Target, an SHSP domain-containing protein from Methanosarcinaceae: MVKMSPDIFSCSDDEGNLDIEIDMFGVKKENIELKMVEEGFFVRAKREETGVEYVGTYAFCCAVVPEKAVAKYVDGKLYVKVPYRESTETVDVKIQ

Starting binder, a nanobody (VHH): EVQLVESGGGLVQAGGSLRLSCVASGIRSGLPFMAWYRQPPGNERDWVATIMTDLEIYADSVKGRFTVSRDNAKNTLYLQMNSLEPEDTATYYCWDSLRQIWGQGTLVTVSS

In silico complex, binder last:
Amino acid sequence: MVKMSPDIFSCSDDEGNLDIEIDMFGVKKENIELKMVEEGFFVRAKREETGVEYVGTYAFCCAVVPEKAVAKYVDGKLYVKVPYRESTETVDVKIQ
Amino acid sequence: EVQLVESGGGLVQAGGSLRLSCVASGIRSGLPFMAWYRQPPGNERDWVATIMTDLEIYADSVKGRFTVSRDNAKNTLYLQMNSLEPEDTATYYCWDSLRQIWGQGTLVTVSS
Repeated sequence: MVKMSPDIFSCSDDEGNLDIEIDMFGVKKENIELKMVEEGFFVRAKREETGVEYVGTYAFCCAVVPEKAVAKYVDGKLYVKVPYRESTETVDVKIQ
Repeated sequence: EVQLVESGGGLVQAGGSLRLSCVASGIRSGLPFMAWYRQPPGNERDWVATIMTDLEIYADSVKGRFTVSRDNAKNTLYLQMNSLEPEDTATYYCWDSLRQIWGQGTLVTVSS
């Protein structure tokens, strides 16, 4: 069995989303496990016919809304888009 | 600056138990995204367990035998290892995913 850390690239877009690309070449879409919390994600994918397994953990710098995440697996890459969690309250800061 | 220091490794007979600790210094915010890895002699570093806030995830080879936990008040990550097998022999490293840093490692040797 060969375990590999996938290459991960991320950036923010203009609409308040975090865009993530995860290189997971050679796996079947149905064998991908992606678990996300507000502060990061865990990803694992195992080929049934070989011993190759991708495993990675990634922490976000800012909280996201996992319930709104969408993910697509295309041409060996897992694409994930998730909105950042916005503050629900604005506070006027007193100047002393 | 942030540093991770593992401890608790040693020599143990198969079937035995050990508890590893990973103490983080130089942080104020706790250890929300941590993992344990291990490197068997002559092999690459291999994932063991992840803790993400309250979610615990385990490699298949250790599931049911190992338990990851943390005490944020002490900035310490733990790995409880039960029913140890010779195949668990490795240097164990803690990993802080938020800060992208490794500890120095602690050696666990499981004799048959």

Residues are numbered sequentially along each chain, not by an antibody scheme. Nothing here was measured: the structures were predicted, and every outcome was inferred from them.

The site lay mostly on target strands, where the nonpolar V37, F41, F42, V55 and A59 sat among charged residues and the polar T57. Binder F33 in CDR1 lay against target V37, E39, G40 and A59. In CDR2, binder M52 covered target V37, F41 and F42, binder I57 touched target F42, and binder T50 hydrogen-bonded to target T57. Binder L98 in CDR3 reached target A59. From the framework, W47 rested on target F42 and V55, while D46 and D60 formed salt bridges with target K3 and R44, respectively. This design was the first reference, meaning the best design so far, on which each binder variant was built and against which it was judged.

The first variant, M52→Q/Y58→W/S97→T, was predicted to be deleterious. It could not be placed reliably on the target. A polar amide may have suited the nonpolar patch under binder M52 poorly, whereas binder Y58 and S97 had only grazed the target, but the mutations were not separated.

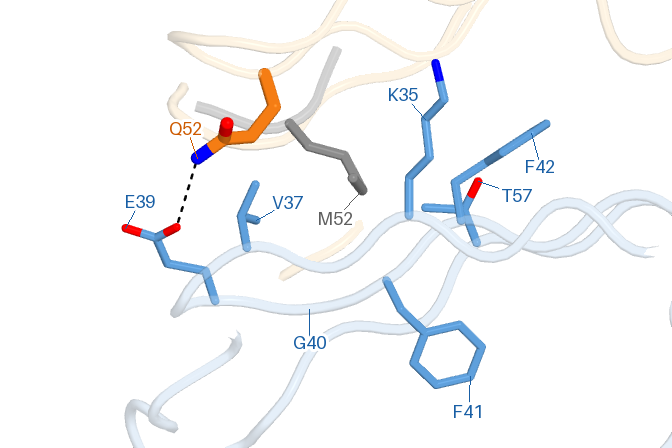
Binder M52→Q near target V37, F41 and F42, with the old side chain gray, the new one orange and target residues blue. These views use one predicted model apiece and draw its polar contacts as dashes; some don't hold up in repeat predictions, and the text doesn't count them.

F33→M was expected to help greatly, and became the reference. Methionine kept the contacts with target E39, G40 and A59 and exchanged V37 for F41. Binder P32 and T53 now engaged target E39, the latter by a hydrogen bond, and binder M52 reached target K35, although the salt bridge to target R44 was lost. A flexible chain may have let the loops settle better than a rigid ring did.

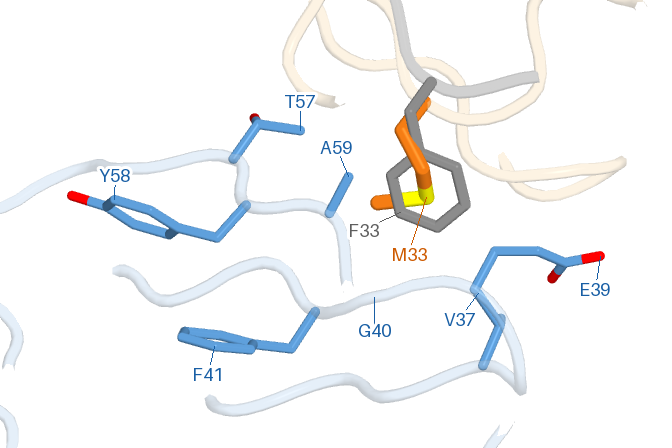
Binder F33→M among target V37, E39, G40, F41 and A59.

With A35→I/T50→L/I57→G, predicted binding was far weaker. No dependable complex emerged. Leucine lacked the hydroxyl that had bonded to target T57, and glycine had no side chain to lay on target K35 and F42. Either loss could have mattered, as could the added bulk at binder position 35.

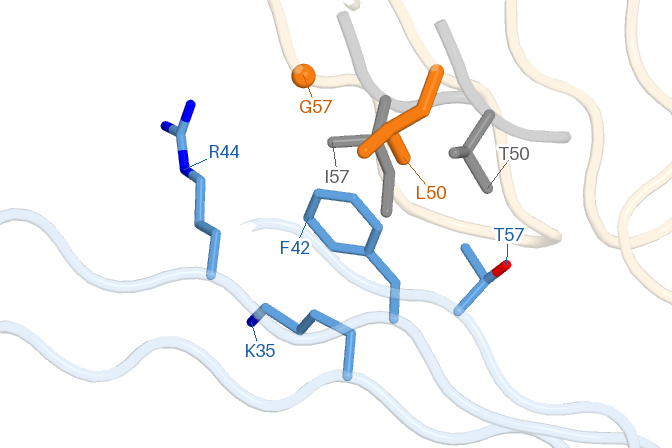
Binder T50→L/I57→G with target K35, F42 and T57.

M33→V was predicted to be beneficial and was carried forward. Valine still touched target E39 and A59 but no longer G40 or F41, so the contacts alone did not explain the gain. A compact side chain may simply have fitted better.

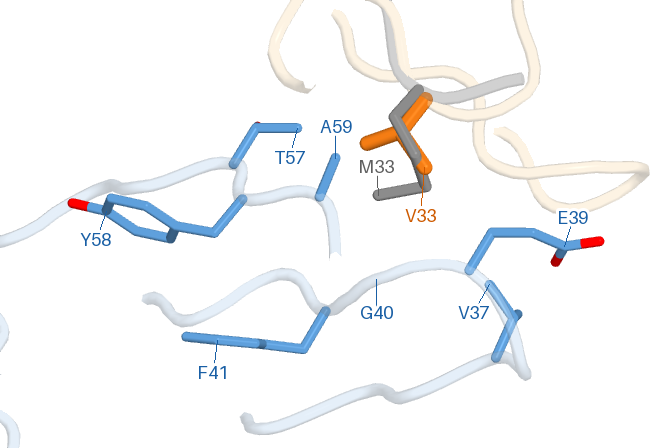
Binder M33→V beside target E39, G40, F41 and A59.

T53→L was predicted to be neutral, leaving the reference unchanged. It traded a hydrogen bond to target E39 for packing against V37 and E39, apparently an even exchange.

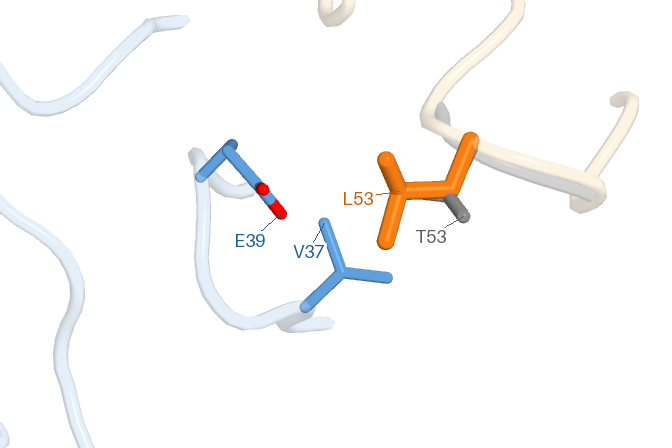
Binder T53→L beside target V37 and E39.

T50→N/L55→A/S97→N was expected to hurt badly. The model found no convincing arrangement of the two chains. In the reference, binder T50 and S97 both hydrogen-bonded to target T57, the serine to its backbone, and binder L55 lay on target K35. Asparagine can also form hydrogen bonds, but perhaps had an unsuitable shape here.

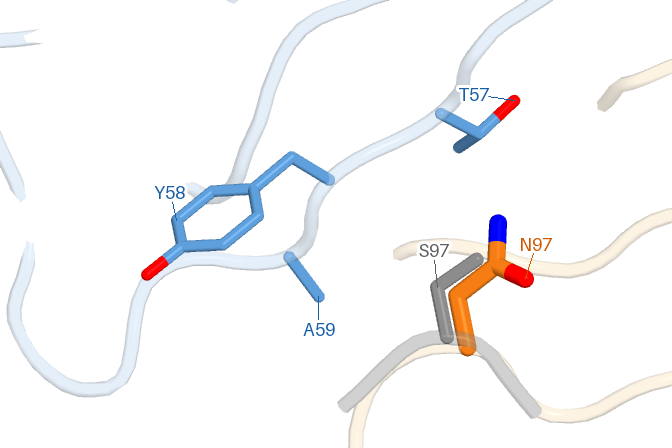
Binder S97→N near target T57, Y58 and A59.

P32→A left predicted binding about the same and was not kept. Alanine touched target E39 as proline had, suggesting that the ring was dispensable.

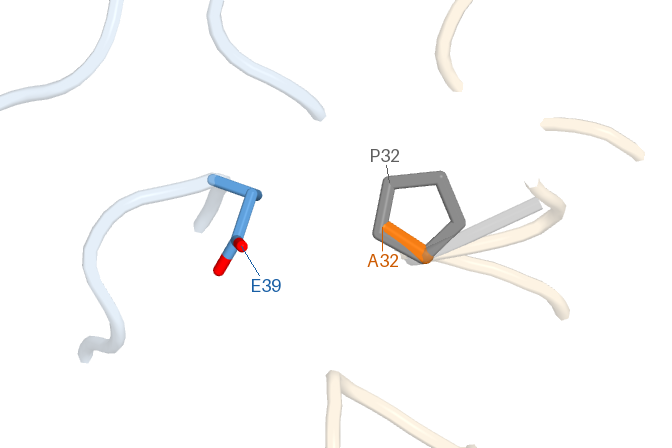
Binder P32→A next to target E39.

M52→L/I57→F/S97→A was more likely to bind, by the model, and became the reference. Binder L52 covered target V37, F41 and F42, adding G40 and leaving K35, while binder F57 brought an aromatic ring to target K35 and F42. Alanine gave up the hydrogen bond to the backbone of target T57. Elsewhere, binder W95 met target T57 and binder D60 regained its salt bridge, while binder T53 lost its hydrogen bond and binder D46 and L55 lost packing contacts. A better nonpolar fit around target F42 plausibly outweighed the losses, though no single mutation could be credited.

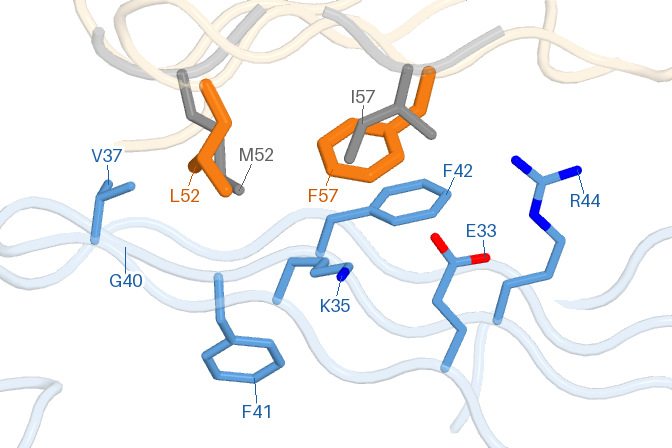
Binder M52→L/I57→F over target K35, V37, G40, F41 and F42.

T53→G was expected to make little difference, and the reference stood. By now the threonine only brushed target V37 and E39, so there was little to lose. Binder L52 picked up a contact with target K35.

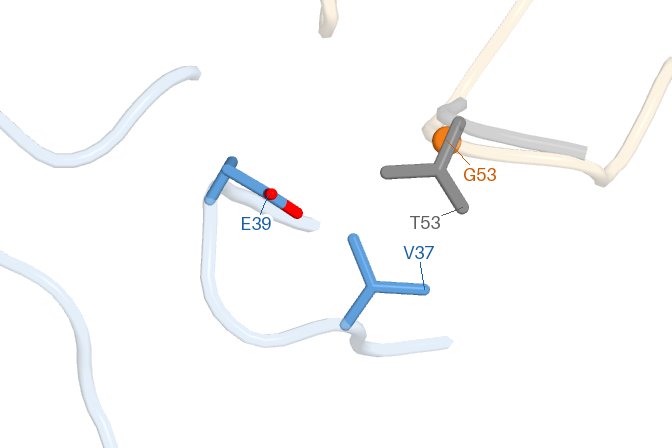
Binder T53→G near target V37 and E39.

L52→F/F57→T/Y58→D was predicted to be strongly deleterious. Binder F52 touched the same residues as leucine, but threonine at 57 lost hold of target K35 and F42, and binder T50 also came away from F42. Binder Y58 had made a backbone hydrogen bond with target R44; the aspartate formed a salt bridge with target K35 but sat near the negative target E33. Lost packing and charge repulsion may both have contributed.

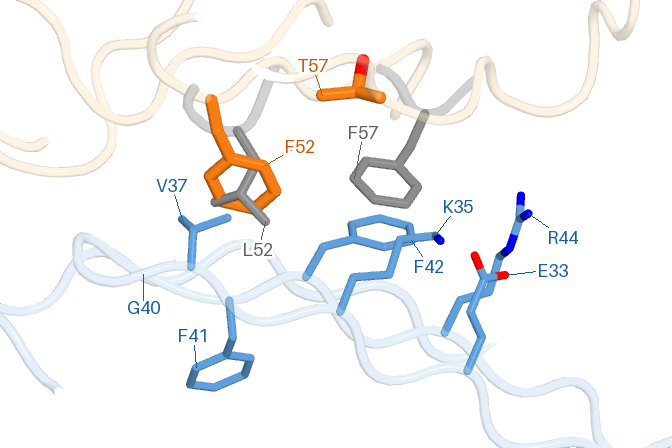
Binder L52→F/F57→T with target E33, K35, V37 and F42.

For L98→Y, the prediction was neutral, so leucine stayed. Tyrosine added target F60 to the existing contacts with target A59 and C61, while binder D60 lost its salt bridge to target R44. The wider coverage brought no net gain.

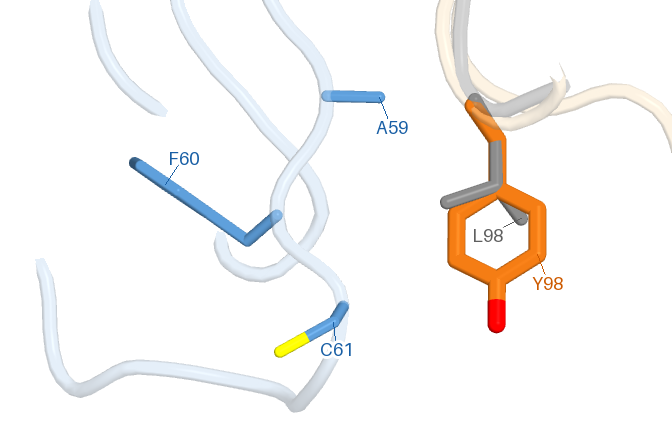
Binder L98→Y against target A59, F60 and C61.

T50→N/L52→Q/L98→Y was much less likely to bind, by the model. Its position on the target was uncertain. Since L98→Y alone had been tolerated, suspicion fell on the two amides, which replaced side chains that had packed around target F42. Burying an amide is costly unless it finds hydrogen-bond partners.

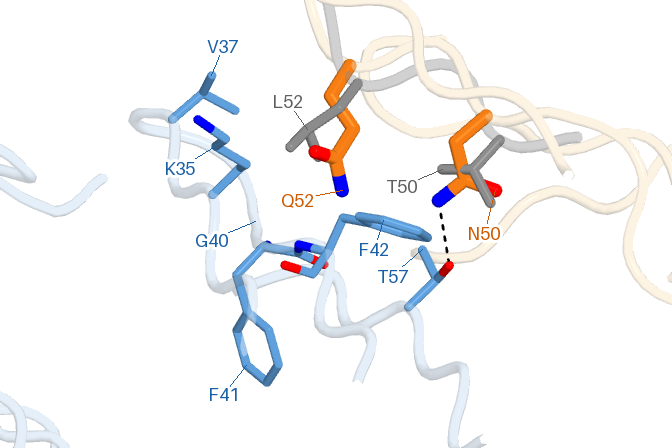
Binder T50→N/L52→Q near target V37, F41, F42 and T57.

P32→Y/T53→R/A59→Q scarcely changed predicted binding and was set aside. Tyrosine kept the contact with target E39, arginine lay on target V37 and formed a salt bridge with E39, and glutamine stayed at the fringe. The bridge from binder D60 to target R44 disappeared, possibly offsetting the new one.

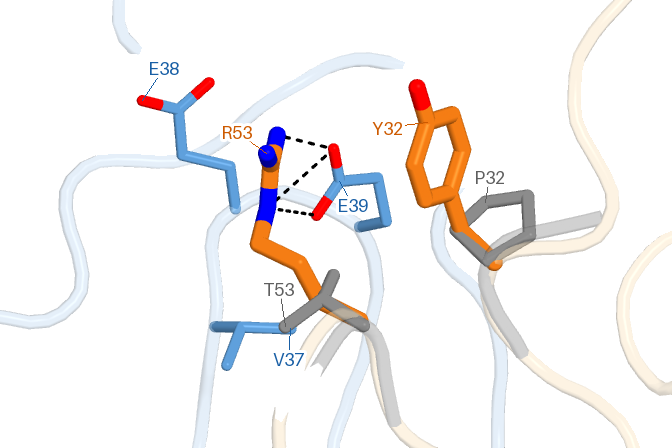
Binder P32→Y/T53→R beside target V37, E38 and E39.

T50→I/F57→K/L98→V was expected to hurt severely. No trustworthy bound structure resulted. Isoleucine is branched like threonine but could not supply its hydrogen bond to target T57. Lysine put a positive charge where phenylalanine had lain against target K35, inviting repulsion. Both seemed likelier causes than shortening the side chain on target A59 and C61.

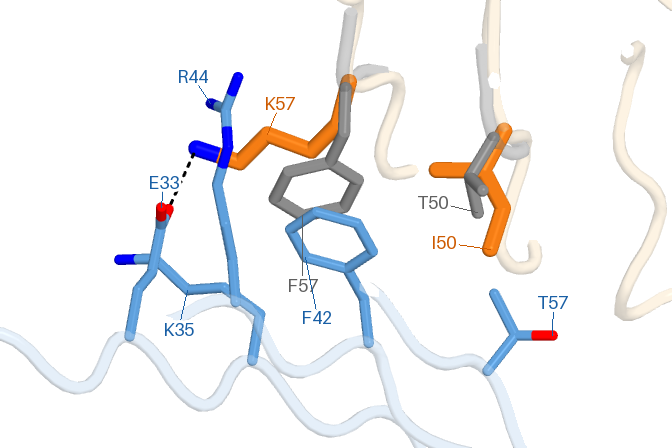
Binder T50→I/F57→K with target K35, F42 and T57.

After L52→F/T53→V/L98→I, predicted binding was much weaker. The contacts explained little: phenylalanine kept leucine's partners, valine remained marginal, and isoleucine held target A59 but lost C61. Binder positions 53 and 98 had tolerated other changes, and both variants containing L52→F fared poorly, so the ring may have been too bulky, though it was never tried alone.

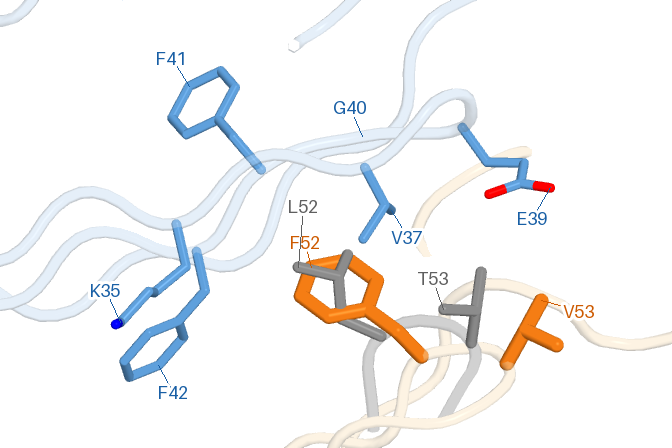
Binder L52→F/T53→V among target V37, E39, G40, F41 and F42.

W95→Y was predicted to be neutral and was not adopted. The smaller ring only skimmed target T57, and binder D60 again lost its bridge to target R44, suggesting that neither contact was essential.

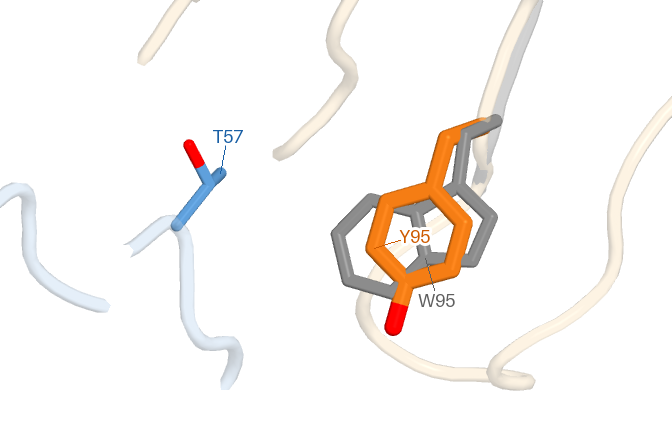
Binder W95→Y next to target T57.

L98→A was expected neither to help nor to hurt, and the reference was retained. Alanine lost target C61 and hardly reached target A59, implying that this edge of the site contributed little.

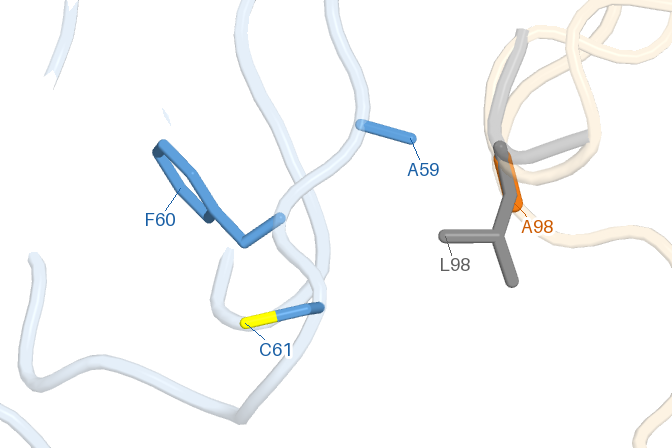
Binder L98→A near target A59, F60 and C61.

The best design overall carried F33→V/M52→L/I57→F/S97→A relative to the start, with far stronger predicted binding and a confidently modelled interface: EVQLVESGGGLVQAGGSLRLSCVASGIRSGLPVMAWYRQPPGNERDWVATILTDLEFYADSVKGRFTVSRDNAKNTLYLQMNSLEPEDTATYYCWDALRQIWGQGTLVTVSS

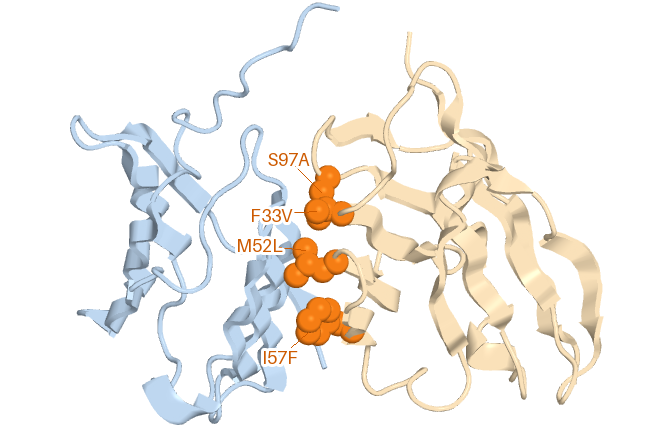
The final complex, with the target pale blue, the binder pale orange and side chains that differ from the start as orange spheres.

Against this target, the predictions favored well-fitted nonpolar cover of target V37, F41 and F42. That meant an aliphatic leucine at binder position 52 and a large hydrophobic residue such as phenylalanine at 57, beside binder T50, which both packed on target F42 and hydrogen-bonded to target T57. The clearest single-mutation evidence came from binder position 33, where compact valine was preferred to methionine, and methionine to phenylalanine. Binder W47 and D46 supplied aromatic packing and a salt bridge but were never varied, while binder positions 32, 53, 95 and 98 were tolerant. Though the evidence came only from combined mutations, the predictions argued against replacing binder T50, putting glutamine or phenylalanine at 52, or leaving a small or positively charged residue at 57.